# Designing a minibinder against a dinitrogenase iron-molybdenum cofactor biosynthesis protein

The target is a dinitrogenase iron-molybdenum cofactor biosynthesis protein from Dehalococcoidia, possibly just one domain of it.

Target sequence: MKIAISTMGQTVDSEVDSRFGRCRYFVIVDLETMQSRALDNSAATGSGGVGVSTTQTIIKEGVEAIITGNCGPNAHQALTAAGIKIITGITGNVQDVIEDYRSGKLKTSSQPNVGTHTGMNPGKITD

Starting binder: SNTPAIIPFVIVLGNIAAREAAAAGDEAGKKKAVEEVFKDIEKDFGDNPEVRKAMEDYLKRMN

A model of the two together, with the target as the first chain:
């Protein structure tokens, strides 16, 4: 079971990068061992195909979820079609985000509830 | 557990490529745009015959 986080740097001491398709790195975390590694995404600066290219890269990694700040509609559609959970609106330290995910504090934006919103504030449950 | 839904992913990527070509004013280039995206898919997933069939079927429907 692995997750991917869009990051500004190569380690869990880094901050979340707000961009999915054009982020600097992804940190891939194995939730069974808690080991992590960096995947360099900085070459994904090309026009037109960045969202598709980045989505294909993430699908190849076999992650269950992607955690990021913002995710465009094309990338969201492609990740959803691949069965990957998408968690957006996330900022802050990567290690804190990993702990929040493991403890069930982060809600997926791709998970259908009864209706898109039921009068609750979207985002982190623990505001 | 983490089994990607490869066929819906092919369809969605084709739809995205066609929509982006149309938004750029290149209606005649829709099929070419899909073919270019499918070449990228083939590089990573072309060993899977179900993926290749899905791409072929998608392109047939564009004709």
């Amino acid at each position: 079971m692995k997750i991917a986080i869009s990051t500004m740097g190569q380690t869990v001491d880094s901050e979340v990068d707000s961009r999915f398709g054009r982020c600097r790195y992804f940190v891939i975390v194995d939730l069974e061992t808690m080991q992590s590694r960096a995947l360099d995404n900085s070459a994904a600066t090309g026009s037109g195909g960045v969202g598709v290219s980045t989505t294909q890269t993430i699908i190849k990694e076999g992650v269950e979820a992607i955690i990021t700040g913002n995710c465009g509609p094309n990338a969201h559609q492609a990740l959803t079609a691949a069965g990957i959970k998408i968690i957006t609106g996330i900022t802050g330290n990567v290690q804190d985000v990993i702990e929040d995910y493991r403890s069930g504090k982060l809600k997926t934006s791709s998970q259908p509830n009864v209706g898109t919103h039921t009068g609750m504030n979207p985002g982190k449950i623990t505001d | 557990s983490n089994t990607p839904a490869i066929i819906p992913f092919v369809i969605v990527l084709g739809n995205i490529a066609a929509r982006e070509a149309a938004a750029a004013g290149d209606e005649a280039g829709k099929k070419k745009a899909v073919e270019e995206v499918f070449k990228d898919i083939e590089k990573d997933f072309g060993d899977n015959p179900e993926v290749r069939k899905a791409m072929e079927d998608y392109l047939k429907r564009m004709n």

Every structure and binding outcome here is a computed prediction, with no affinity measurement behind it.

## Step 1: N2->E

Could N2->E, in the binder's opening loop, weaken the interaction with the target?

Result: Unlikely; predicted binding stays similar. Neither asparagine nor glutamate keeps in contact with the target, so the added charge has no evident partner. The starting design remains the running best.

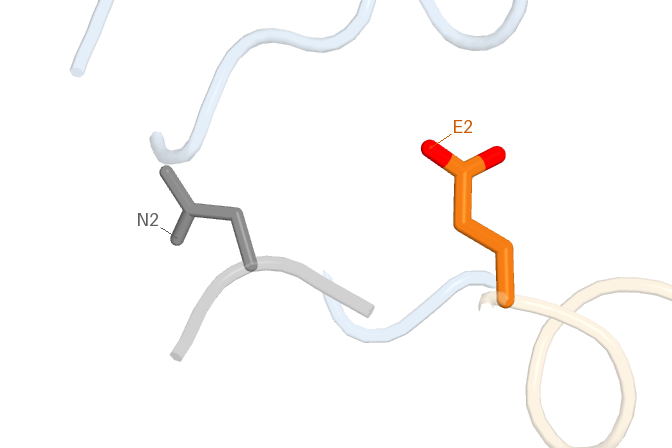
N2->E, with the old binder overlaid on the new pose and no target residue near enough to draw; close-ups show old side chains in gray, new ones in orange and target residues in blue. Dashes in these pictures mark polar contacts in a single prediction; the text follows the consensus of the predictions, so the two can differ.

## Step 2: F45->M

Is F45->M, in the binder's second helix, enhancing, neutral or detrimental for predicted affinity?

Result: Detrimental, by prediction. The phenylalanine rests against target K60, whereas the methionine variant cannot be placed on the target with confidence. A flat, rigid ring may support the long lysine side chain better than a flexible chain does. F45 stays.

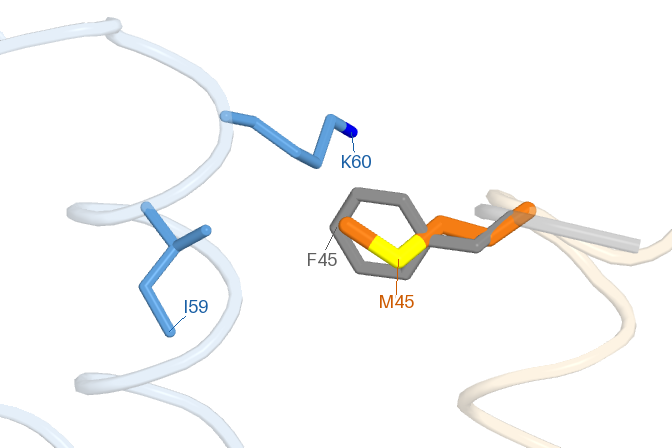
F45->M overlaid on the earlier design's pose, beside target I59 and K60.

## Step 3: D44->S

What verdict would you give the neighbouring binder change, D44->S?

Result: Neutral; predicted binding is flat. The aspartate hydrogen-bonds to target Q56 and lies against target K60 in a salt bridge, while serine only grazes both. Those bonds may earn little overall, since polar groups must give up water to form them. D44 is retained.

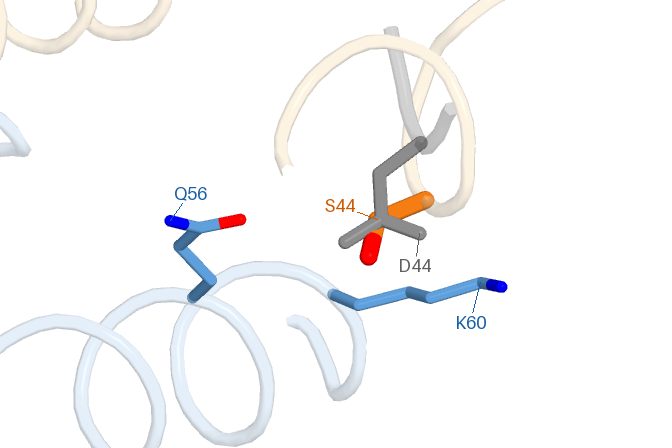
D44->S with target Q56 and K60.

## Step 4: P4->M

Could P4->M, at the start of the binder's first helix, give a tighter hold on the target?

Result: No, the modelled hold stays similar. Proline just brushes target A82, and methionine, though longer, finds no lasting contact. The running best is unchanged.

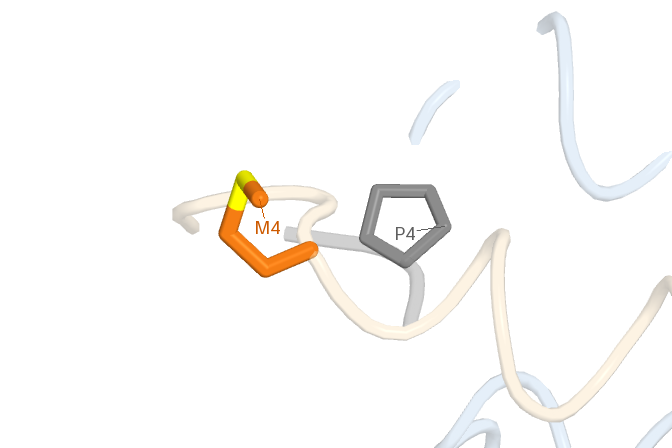
P4->M, with the old binder overlaid on the new pose and no target residue within drawing range.

## Step 5: V37->R

Could V37->R, in the binder's second helix, weaken the interaction?

Result: Unlikely; it is predicted to strengthen it. Arginine keeps valine's contact with target V52, and binder F9 now also reaches target A78. Arginine's hydrocarbon stem can cover a nonpolar neighbour while its charged tip stays in water, which may suit this spot. R37 joins the running best.

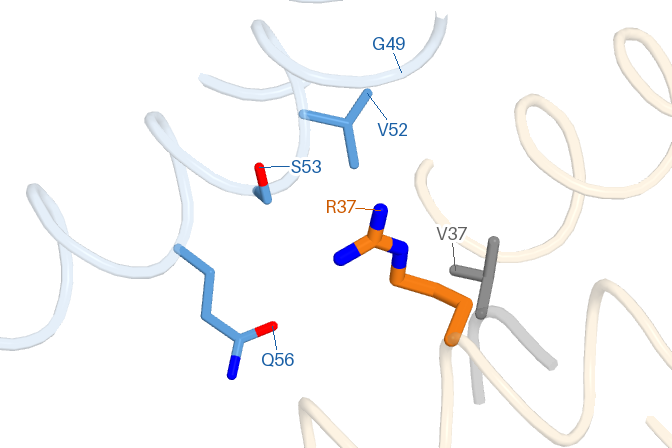
V37->R among target G49, V52, S53 and Q56.

## Step 6: F45->Y

How would you classify the binder's F45->Y: enhancing, neutral or detrimental?

Result: Detrimental to predicted affinity. In the running best, F45 nestles against target Q56, I59 and K60, but tyrosine hardly reaches them. The added hydroxyl may keep the ring from settling. Together with the methionine result, this suggests a preference for phenylalanine's particular shape, and F45 stays.

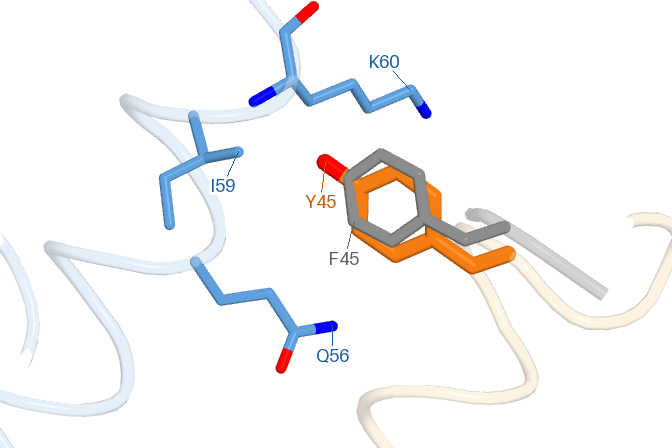
F45->Y with target Q56, I59 and K60.

## Step 7: P8->K

What is your verdict on P8->K, in the binder's first helix?

Result: Favourable; predicted binding goes up. Both residues lie against target A81. Nearby, binder F9 gains contact with target V52, while binder L13 and I16 lose it. Lysine restores the backbone hydrogen-bond donor that proline lacks and tolerates exposure to water, and either property may help. K8 is carried forward.

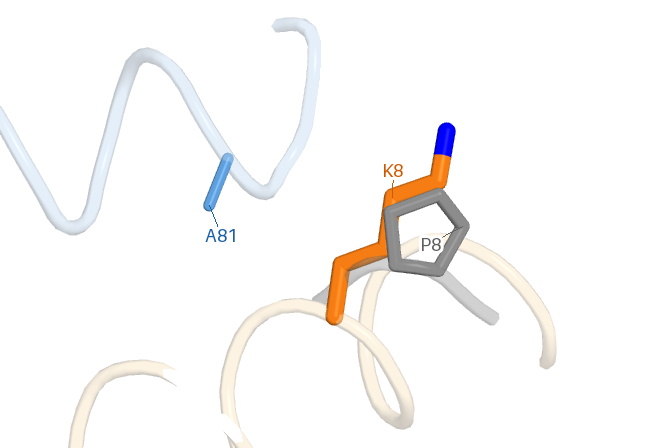
P8->K beside target A81.

## Step 8: K8->V and F45->E

Could K8->V and F45->E together give the binder a tighter hold?

Result: No, the predicted hold is far looser. K8 meets target A81 and F45 meets target Q56 and K60, but the variant has no reliable bound position. Glutamate could in principle pair with K60, yet it removes a ring that has already been hard to replace. The two effects cannot be separated, and neither change is kept.

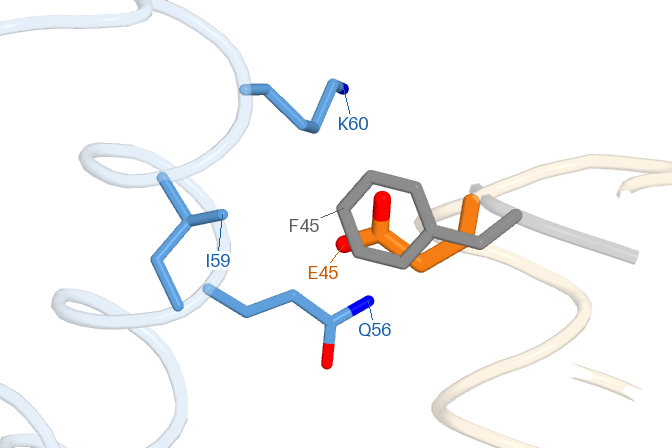
F45->E overlaid on the earlier design's pose, near target Q56, I59 and K60.

## Step 9: V12->T and D40->K

Could V12->T in the binder's first helix, with D40->K in its second, weaken the interaction?

Result: Unlikely; the pair is predicted to strengthen it. Threonine, similar in shape to valine but more polar, keeps the contacts with target Q77, A78 and A81. Position 40 keeps its backbone hydrogen bond to target Q56 despite the charge reversal.

The contacts shift elsewhere. Binder R37 gains a hydrogen bond to target S53, and binder L13 and I16 return to target V52, while binder F9 leaves V52 and binder F45 leaves Q56. Neither change can be credited alone, and both enter the running best.

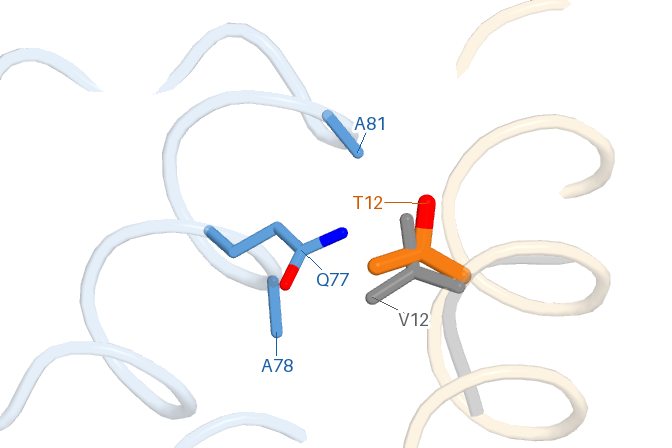
V12->T with target Q77, A78 and A81.

## Step 10: I41->R

Is I41->R, in the binder's second helix, enhancing, neutral or detrimental?

Result: Strongly detrimental, by prediction. Isoleucine makes only glancing contact with target Q56, yet with arginine the complex cannot be modelled confidently. Losing so faint a contact does not explain this. Perhaps I41 supports the binder's own core, or a long, charged side chain crowds the target helix. I41 stays.

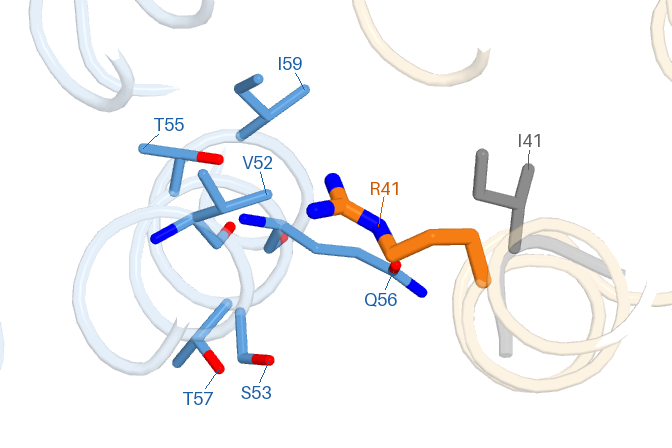
I41->R overlaid on the earlier design's pose, with target V52, S53, T55, Q56, T57 and I59.

## Step 11: K8->S

What verdict does the binder's K8->S deserve?

Result: Neutral; computed binding is flat. Serine keeps lysine's contact with target A81 and adds a hydrogen bond to that residue's backbone. Lysine's length and charge therefore seem dispensable, though the new bond brings no evident gain. The running best keeps K8.

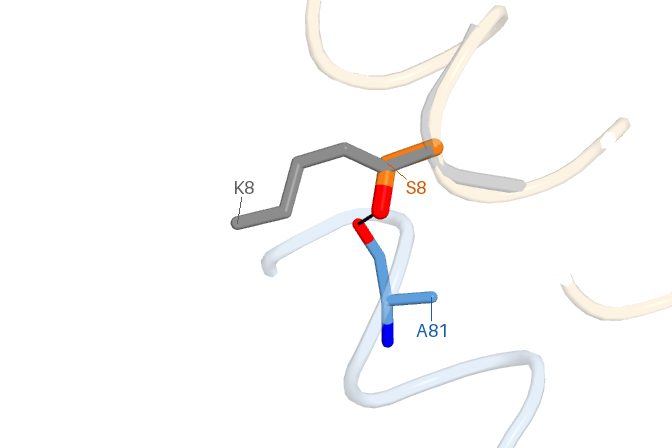
K8->S beside target A81.

## Step 12: R19->M and D44->T

Could R19->M in the first helix and D44->T in the second tighten the binder's hold?

Result: No, the modelled hold is much looser. R19 hydrogen-bonds to target Q77, and D44 engages target Q56 and K60. Without them, the binder's placement becomes uncertain. Since serine is tolerated at 44, suspicion falls on losing arginine, but threonine's branching can also unsettle a helix. Neither change is adopted.

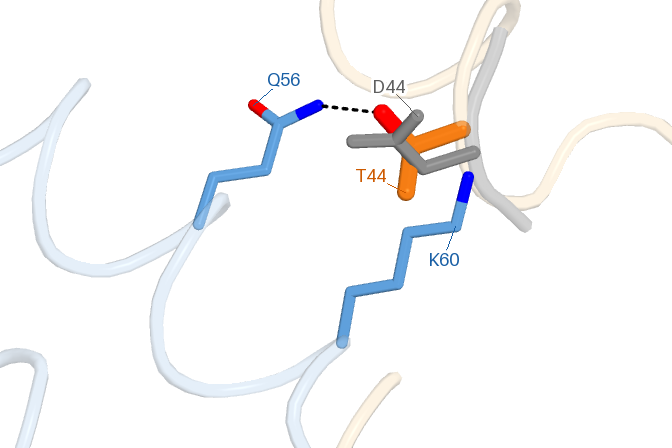
D44->T with target Q56 and K60.

## Step 13: K8->I

Could the binder's K8->I weaken the interaction?

Result: Yes, the prediction is that it weakens it. Isoleucine sits against target A81 just as lysine does, so the contacts do not explain the loss. Lysine and serine both do better than proline or isoleucine would suggest for a nonpolar residue, pointing to a partly exposed site that prefers a polar, unbranched side chain. K8 remains.

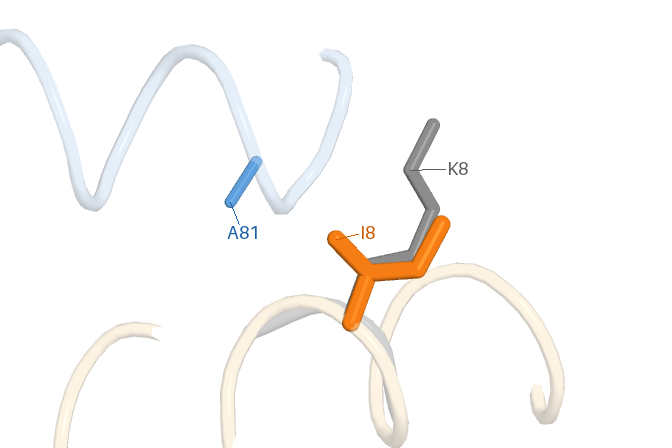
K8->I beside target A81.

## Step 14: F9->N

Would you call F9->N, in the binder's first helix, enhancing, neutral or detrimental?

Result: Highly detrimental to predicted affinity. The ring spans target T55, Q56, I59 and A78, bridging the site's helices, and the asparagine variant yields no dependable model of the complex. A small amide probably cannot fill this largely nonpolar hollow. F9 stays.

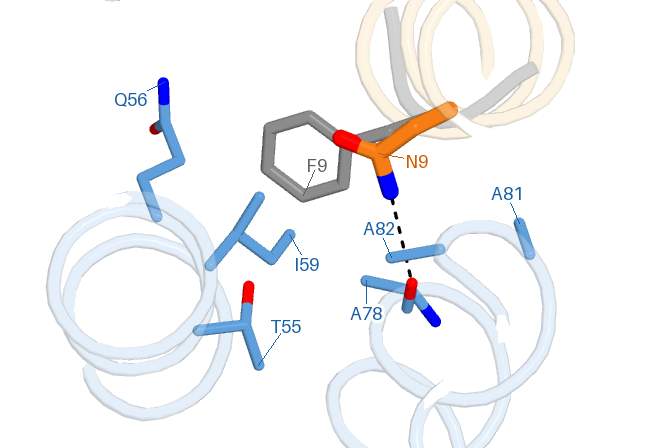
F9->N among target T55, Q56, I59, A78, A81 and A82.

## Step 15: L13->A

What verdict would you give L13->A, one turn further along the same binder helix?

Result: Very favourable; predicted binding rises sharply. Leucine presses on target V52, which alanine only skims. In exchange, binder F9 and R37 both close onto V52, and R37 gains a hydrogen bond to the backbone of target G49. Leucine's bulk may have been holding these neighbours away, so a smaller residue could allow a better overall fit. A13 joins the running best.

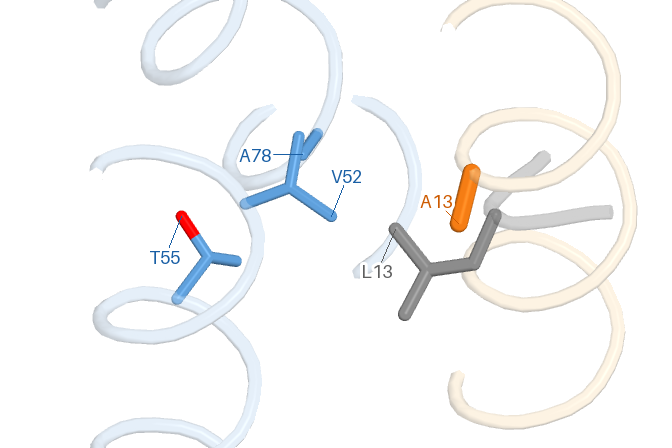
L13->A with target V52, T55 and A78.

## Step 16: E36->D

Could E36->D, in the binder's second helix, give a tighter hold?

Result: No, the expected hold stays similar. The side chain shortens but keeps its charge, and neither version has a persistent contact with the target. E36 is retained.

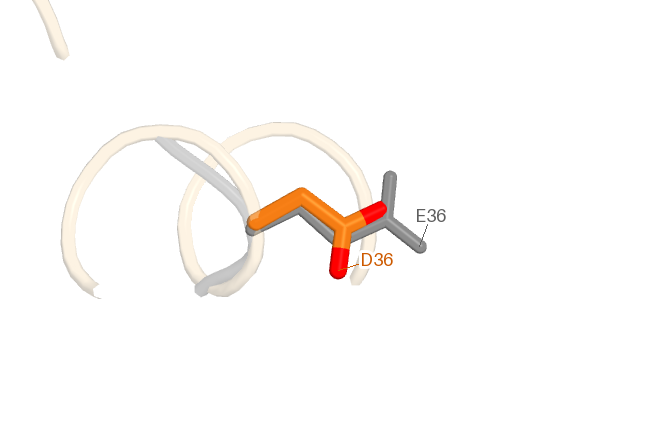
E36->D, with no target residue close enough to draw.

## Step 17: K8->S

With A13 now in the binder, could K8->S weaken the interaction?

Result: Unlikely; predicted binding stays about level. Serine again preserves the contact with target A81 and hydrogen-bonds to its backbone. Tolerance for either polar residue thus survives the repacking around target V52. The running best keeps K8.

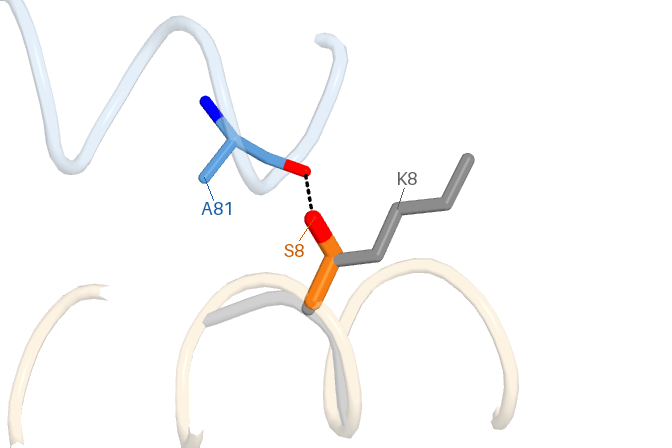
K8->S next to target A81.

## Step 18: D44->P

Is the binder's D44->P enhancing, neutral or detrimental?

Result: Severely detrimental, by prediction. Proline still touches target Q56 but loses aspartate's hydrogen bond to it and all contact with target K60. Further back along the helix, binder R37 loses its hydrogen bonds to target G49 and S53. Binder K40 loses its backbone bond to Q56, which now contacts and bonds to binder I41 instead.

Because serine gives up aspartate's bonds at little predicted cost, the likelier cause is proline distorting or shifting the helix. D44 stays.

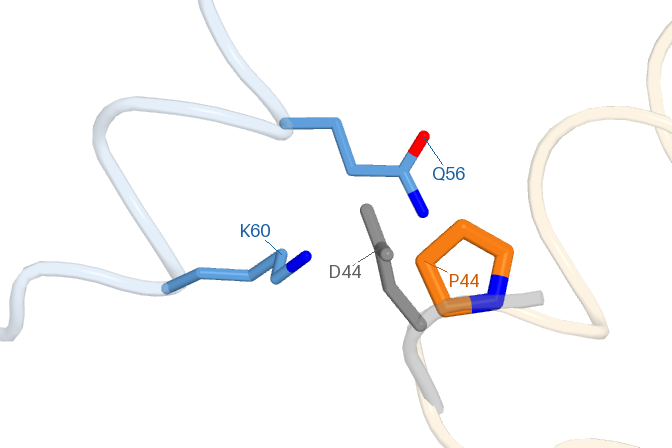
D44->P with target Q56 and K60.

## Step 19: R19->E and D44->E

What is your verdict on R19->E and D44->E together in the binder?

Result: Very unfavourable; predicted binding drops steeply. Glutamate at 19 loses arginine's hydrogen bond to target Q77 and finds no stable replacement. Glutamate at 44 touches and hydrogen-bonds to target Q56 but loses the salt bridge with target K60, despite keeping the negative charge. Both variants that replace R19 fare poorly, but both also alter D44, so the cause stays unresolved. Neither change is kept.

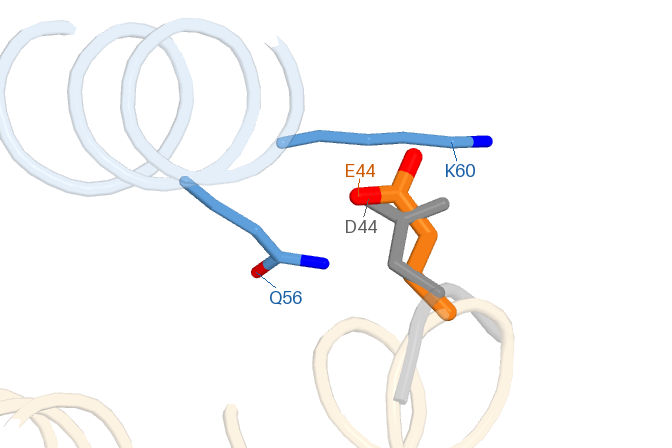
D44->E with target Q56 and K60.

## What this target wants from a binder

The overall best is the design from step 15, carrying P8->K, V12->T, L13->A, V37->R and D40->K. It is predicted to bind far better than the starting design, and its interface is modelled with confidence.

Final binder: SNTPAIIKFVITAGNIAAREAAAAGDEAGKKKAVEERFKKIEKDFGDNPEVRKAMEDYLKRMN

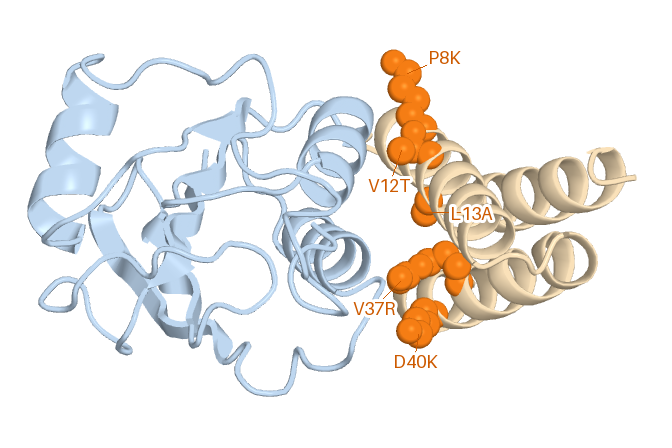
The whole final complex, with the target in pale blue, the binder in pale orange and side chains that differ from the start as orange spheres.

The predictions favor phenylalanine at two binder positions. F9 covers target V52, T55, Q56, I59 and A78, and F45 lies against target I59 and K60. Around target V52, they favor a small residue at binder position 13 and arginine at 37, which covers the valine while hydrogen-bonding to target S53 and the G49 backbone. Beside target A81, binder position 8 does best with a polar residue, either lysine or serine.

Binder T12, against target Q77 and A81, and binder K40, bonded through its backbone to target Q56, are favored as a pair. Binder R19 bonds to target Q77 and looks worth keeping, though it is never changed alone. Binder D44 links target Q56 and K60, but serine does about as well. Binder A5 against target A82, I16 against target V52, N74 and Q77, and E20 bonded to target N74 complete the interface, with their alternatives untested.

In the binder, the predictions argue against asparagine at 9, methionine or tyrosine at 45, proline or isoleucine at 8, leucine's bulk at 13, arginine at 41 and proline at 44. The changes tried at 2, 4 and 36, which have little or no target contact, offer no predicted gain.